Nanobody design review against Mini-ribonuclease 3

Target, Mini-ribonuclease 3 from Eubacteriales: MRNWQEMNALTLAYLGDAVYELWVRTHLLELGHEKVKELHKQAISYVRASTQAKVLHALLPDLNEIEQQIVMRGRNSKGGHPKNVDVLTYRHATAFESLIGYWHLSGQNSRMGWAFDQVDRMLLQERQAE

Starting nanobody, numbered sequentially along the chain, as is the target: QVQLVESGGGLVQPGGSLRLSCAASGRNSDLSNFLNIAWFRQAPGQGLEAVATIDNFSDKTYYADSVKGRFTISRDNSKNTLYLQMNSLRAEDTAVYYCAANFFYNGKFKYWGQGTLVTVSS

In silico complex, binder last:
Amino acid sequence: MRNWQEMNALTLAYLGDAVYELWVRTHLLELGHEKVKELHKQAISYVRASTQAKVLHALLPDLNEIEQQIVMRGRNSKGGHPKNVDVLTYRHATAFESLIGYWHLSGQNSRMGWAFDQVDRMLLQERQAE
Amino acid sequence: QVQLVESGGGLVQPGGSLRLSCAASGRNSDLSNFLNIAWFRQAPGQGLEAVATIDNFSDKTYYADSVKGRFTISRDNSKNTLYLQMNSLRAEDTAVYYCAANFFYNGKFKYWGQGTLVTVSS
């Protein structure tokens, strides 16, 4: 069994981005959204860096040591960031995706499902705070 | 695997300054990759007191009220070393100082140095 916890953090995030997007699209269809335009509009709220960063912050107290190490390596990865996104927010979003990539490769579907359940809660919470 | 080694303690007069160092070594010892890195101290007969902390996740630092404005925590990534600059030292700063690091949000520190003694006395 490969030691996925040692994989490069940006490589994990590359995979995690795809895994999360697949979940988001599947999830929106399960909620009853059927038109592509509305699916795309709703998906933006799930995938933007600020949402990912806030979800990760909420998960942080319940992560184990290996998950924390993956998060910190992802957060500390050197890479470009969009001009319109705060550097720390972007780094936290990258860390979230690295964690998803790790869970996917290591077959930890229950951990990933728990994390994905937090996404809707965070979007509701974010909307109420505005 | 992670080893933390403090240095820089000693005897100093009130009003003086010292800089403590904590060198990290071993596998997975990069100080920037810990969730928190911190200095603690323990005066004789007292419990542990958190003196200064770097929260590497949020890039925030925290200080005990008793040291604010006098002590500065910092990190040099090229040397993988944590520092505590202690200025305007007082007798009540006399303690064994420990560096510590963790991966847990709840403030539980897993890795500890052996400690370095700071004595502030006339």

Nothing here has been measured at the bench; every structure and every effect on binding is a model's prediction.

1. The first round changes Asn28 to Tyr in the binder's CDR1. The starting design is the template, meaning the best design so far, and the model cannot place it reliably on the target, so Asn28 has no contacts to report. The prediction is about level, and the template stays. Tyr28 is modelled with a hydrogen bond to target Glu6, which apparently adds too little to matter.

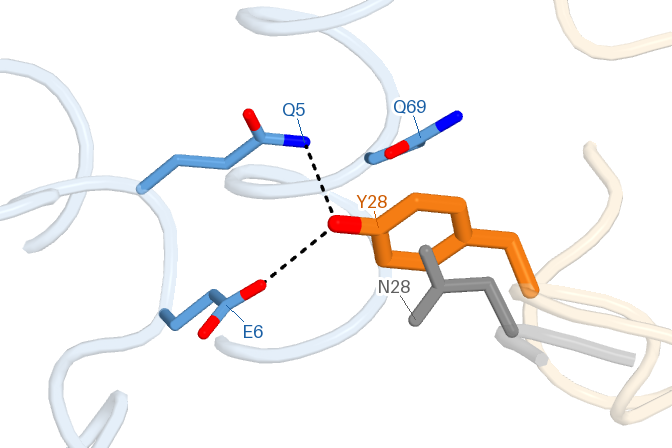
Asn28 to Tyr, with the old side chain in gray, the new one in orange, and target Gln5, Glu6 and Gln69 in blue. Each close-up shows one of several predicted models, with close polar atoms joined by dashes; some don't hold up in repeat predictions, and the text doesn't count them.

2. In CDR2, the replacement is Phe57 to Leu, again with no dependable contacts for the old residue. The variant comes out behind in the prediction and is dropped. Its placement is also uncertain, so contacts cannot explain the cost of trading an aromatic ring for a smaller, branched side chain.

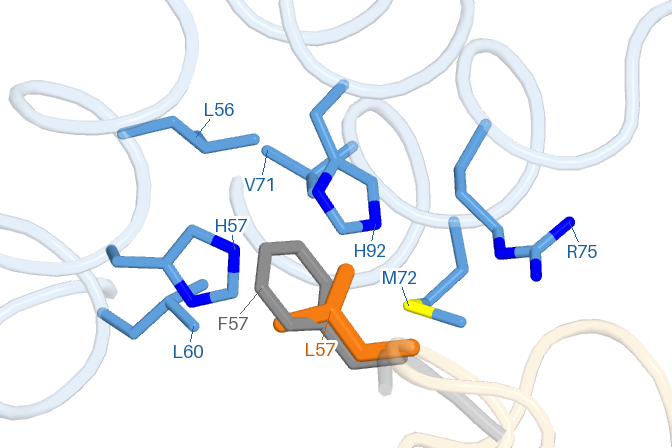
Phe57 to Leu, shown with target Leu56, His57, Leu60, Val71, Met72, Arg75 and His92.

3. The same binder position, its partners still undefined, goes from Phe57 to Tyr, keeping the ring and adding a hydroxyl. The model sees little difference, and Phe57 is retained. Neither design settles convincingly on the target, so the tie says little about whether a hydroxyl fits here.

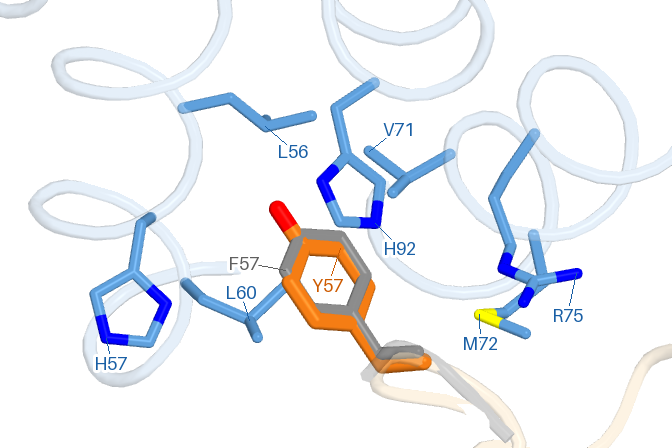
Phe57 to Tyr, shown with target Leu56, His57, Leu60, Val71, Met72, Arg75 and His92.

4. Next door in CDR2, Ser58 to Phe puts a large aromatic side chain in place of a small polar one with no assignable contacts. By the model, this design is far more likely to bind, and it becomes the template. The nanobody now has a defined position, with Phe58 lying against target His57 and His92, both on helices. Histidine rings offer flat surfaces, which a phenyl ring can probably cover and a serine cannot.

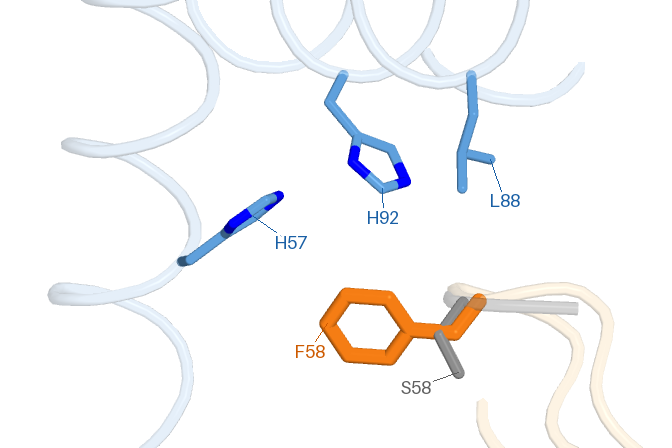
Ser58 to Phe, with target His57, Leu88 and His92.

5. This round changes Leu35 to Phe in CDR1, where the leucine only grazes target Gln68 and Met72. The predicted result is roughly a tie, leaving the template unchanged. Phe35 rests against target Leu60, Gln68 and Met72, and binder Phe57 gains packing with target Arg75. A backbone hydrogen bond to target Gln68 forms from binder Tyr105, while that from binder Phe103 is lost. The gains and the loss may offset each other.

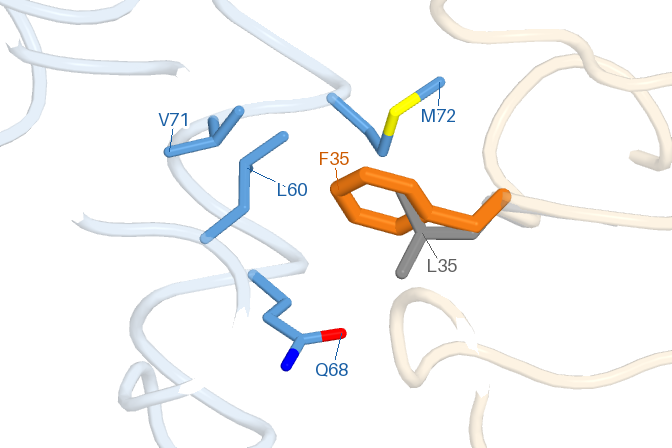
Leu35 to Phe, with target Leu60, Gln68, Val71 and Met72.

6. Phe58 to Val removes the CDR2 ring that lies against target His57 and His92. The replacement is expected to hurt and is not kept. Val58 makes only glancing contact with target Leu88 and His92. Hydrophobic character alone seems insufficient here, since valine is probably too short to span the histidines.

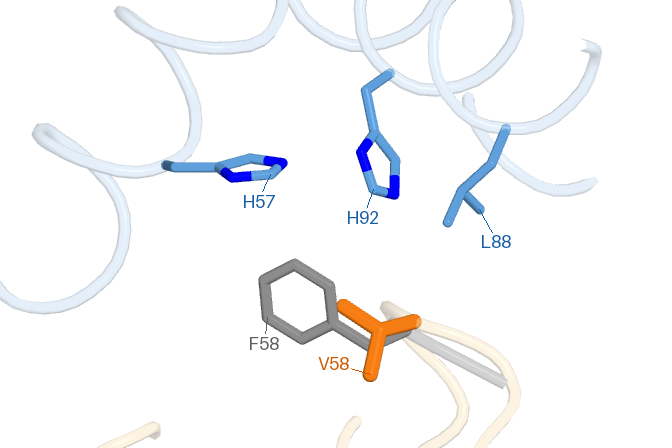
Phe58 to Val, with target His57, Leu88 and His92.

7. In CDR1, Ser32 to Arg alters a residue whose backbone hydrogen-bonds to target Asn76. The prediction hardly moves, so serine stays. Arg32 keeps that bond, as is plausible for a contact made by the main chain, and its charge finds no partner. Elsewhere, binder Phe104 loses its backbone hydrogen bond to target Gln68 at no evident cost.

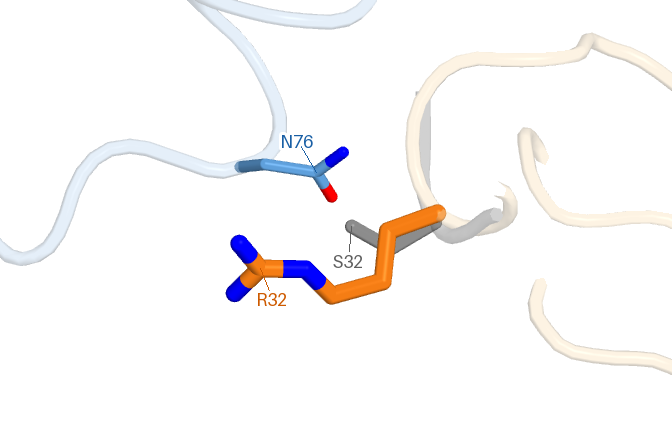
Ser32 to Arg, with target Asn76.

8. Phe58 to Thr puts a short, polar side chain where the binder's ring meets target His57 and His92. The variant falls far behind in the prediction and is set aside. The model can no longer position the nanobody with confidence, as was the case with serine here. Together with valine, this suggests that losing the ring is costly and that a small polar substitute compounds the loss.

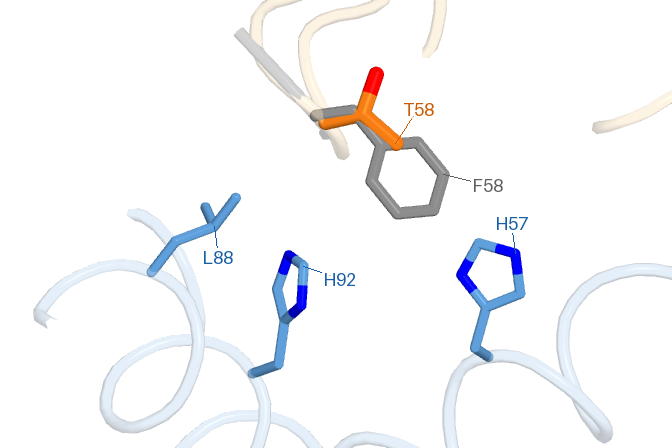
Phe58 to Thr, with target His57, Leu88 and His92.

9. In CDR3, the replacement is Phe104 to Leu. The phenylalanine leans on target Glu65, and its backbone hydrogen-bonds to target Gln68. The change is expected to help greatly, and this design becomes the template. Leu104 contacts both Glu65 and the adjacent target loop residue Asn64, while binder Phe58 now also reaches target Leu60. Hydrogen bonds are lost from the backbone of binder residues 103 and 104 to Gln68, and from binder Tyr111 to Glu65. The smaller side chain may let the nanobody seat more snugly, with packing outweighing the lost bonds.

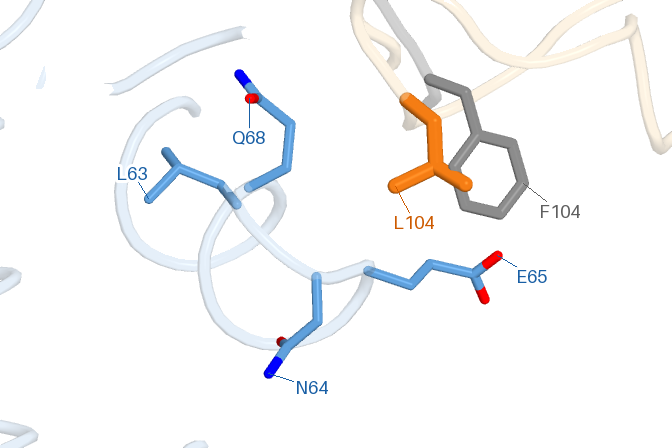
Phe104 to Leu, with target Leu63, Asn64, Glu65 and Gln68.

10. Phe57 to Tyr is now tried on the template carrying Phe58 and Leu104. Binder Phe57 nestles among target Leu56, His57, Leu60, Val71, Met72 and His92, with backbone hydrogen bonds to Arg75 and His92. The model rates the variant far less likely to bind, and phenylalanine stays. Tyr57 keeps the same contacts, but binder Phe58 loses touch with target Leu60. A likely cause is the cost of burying a hydroxyl in a largely nonpolar pocket, which round 3 may have missed for lack of a settled interface.

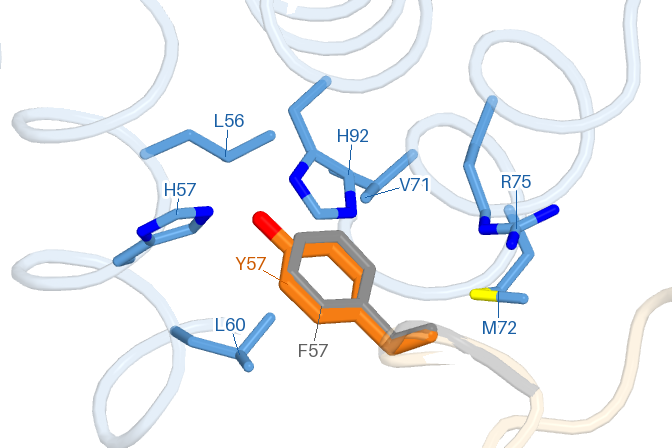
Phe57 to Tyr, among target Leu56, His57, Leu60, Val71, Met72, Arg75 and His92.

11. Asn33 to Phe replaces a CDR1 amide that hydrogen-bonds to target Asn76. This design comes out behind in the prediction and is not carried forward. Phe33 lies against target Arg73 and Asn76, but the hydrogen bond is gone. This polar stretch of helix seems better served by a bonding partner than by added nonpolar bulk.

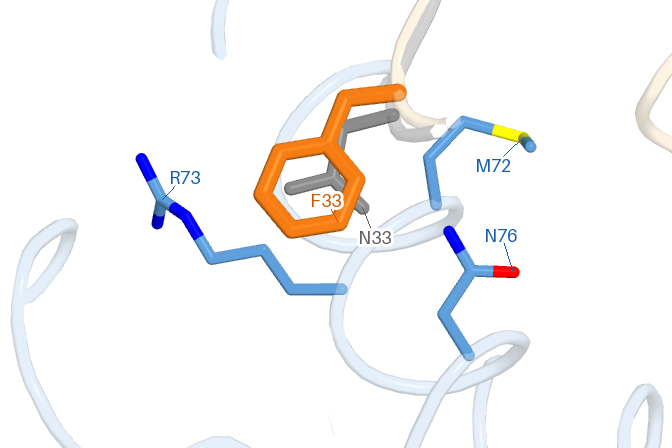
Asn33 to Phe, with target Met72, Arg73 and Asn76.

12. Leu35 to Glu introduces a negative charge in CDR1, where the leucine now sits against target Gln68. Binding is far less likely by the model, so the template holds. The variant has no reliable placement from which to read contacts. A reasonable inference is that a carboxylate near target Leu60 and Met72 would shed water without gaining a compensating charge partner.

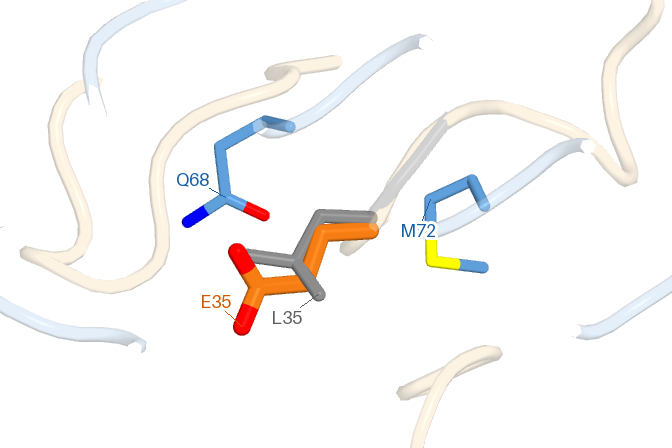
Leu35 to Glu, with target Gln68 and Met72.

13. Leu35 to Phe returns, this time alongside Leu104, with the old leucine resting on target Gln68. It comes out ahead in the prediction and is adopted as the template. Phe35 keeps Gln68 and extends to target Leu60, although binder Arg27 loses its salt bridge to target Glu6. The larger ring probably covers more of the nonpolar patch. In round 5 the same replacement also cost binder Phe103 its backbone hydrogen bond; that bond is already absent here, which may account for the different result.

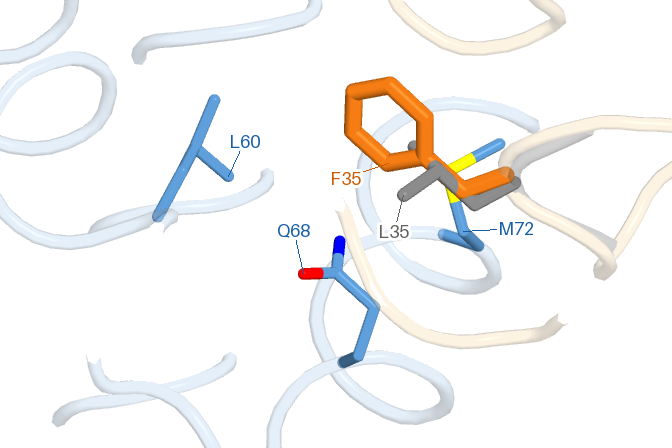
Leu35 to Phe, with target Leu60, Gln68 and Met72.

14. Phe103 to His places a smaller, more polar ring in CDR3, where phenylalanine lies on target Gln69. The replacement is expected to hurt badly and is discarded. His103 touches target Glu65 and Gln69. Binder Phe35 gains contact with target Met72, binder Phe57 adds packing with target Arg75, and the backbone of binder Tyr105 bonds to target Gln68, while binder Leu104 loses target Asn64. These contacts do not readily explain so large a drop, though reduced nonpolar surface may contribute.

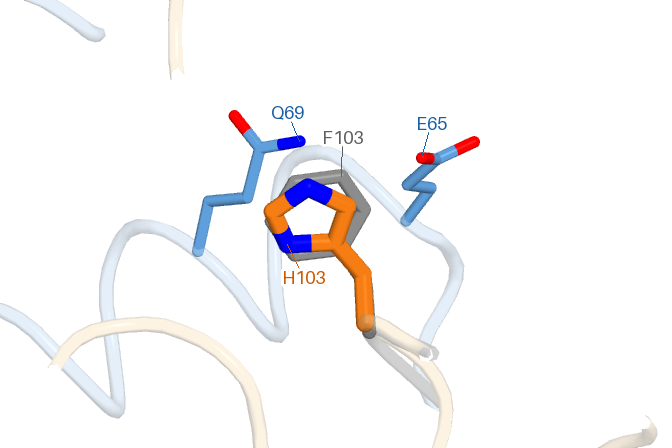
Phe103 to His, with target Glu65 and Gln69.

15. Phe58 to Tyr adds a hydroxyl to the CDR2 ring that contacts target His57, Leu60 and His92. The prediction puts this variant far behind, and the template stands. Tyr58 still meets the histidines but no longer touches Leu60. The hydroxyl may be hard to accommodate and may displace the ring, which would make this site selective for both size and a nonpolar tip.

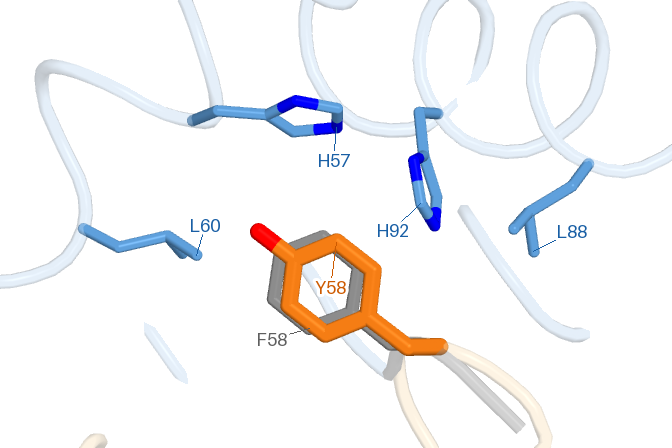
Phe58 to Tyr, with target His57, Leu60, Leu88 and His92.

The best design overall is the template from round 13, combining Ser58 to Phe, Phe104 to Leu and Leu35 to Phe. It comes out far ahead of the start in the prediction, and its interface is modelled with confidence.

Final sequence: QVQLVESGGGLVQPGGSLRLSCAASGRNSDLSNFFNIAWFRQAPGQGLEAVATIDNFFDKTYYADSVKGRFTISRDNSKNTLYLQMNSLRAEDTAVYYCAANFLYNGKFKYWGQGTLVTVSS

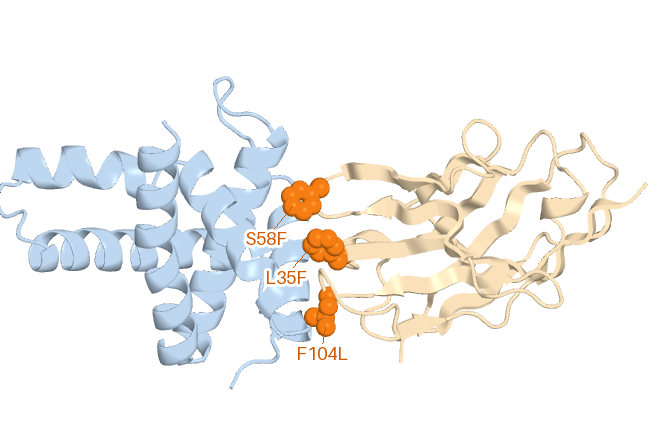
The whole final complex, with the target in pale blue, the binder in pale orange, and the changed side chains Phe35, Phe58 and Leu104 as orange spheres.

The predictions favor a binder that covers the helical surface around target Leu60 with nonpolar rings. Binder Phe57 fills the pocket lined by target Leu56, His57, Leu60, Val71, Met72 and His92, binder Phe58 spans the histidines and Leu60, and binder Phe35 bridges Leu60 and Gln68. In CDR3, they favor Phe103 against target Gln69 and leucine over phenylalanine at 104, beside target Asn64 and Glu65. Binder Tyr105, which is never varied, lies on target Leu60 and Pro61.

Polar contacts surround this core. Binder Asn33 and the backbone of Ser32 hydrogen-bond to target Asn76, and binder Arg27 and Asn28 to target Gln5. Binder Asp59 and Lys110 form salt bridges with target Arg75 and Glu65 respectively, though their contribution is untested. Tyrosine at 28 and arginine at 32 make little predicted difference on the templates where they are tried.

The model disfavors small side chains at binder position 58, leucine at 57, tyrosine at either position once the interface is established, glutamate at 35, histidine at 103 and phenylalanine at 33. Extra contacts do not by themselves signal better predicted binding, and a replacement that is neutral on one template can be expected to help or hurt on another.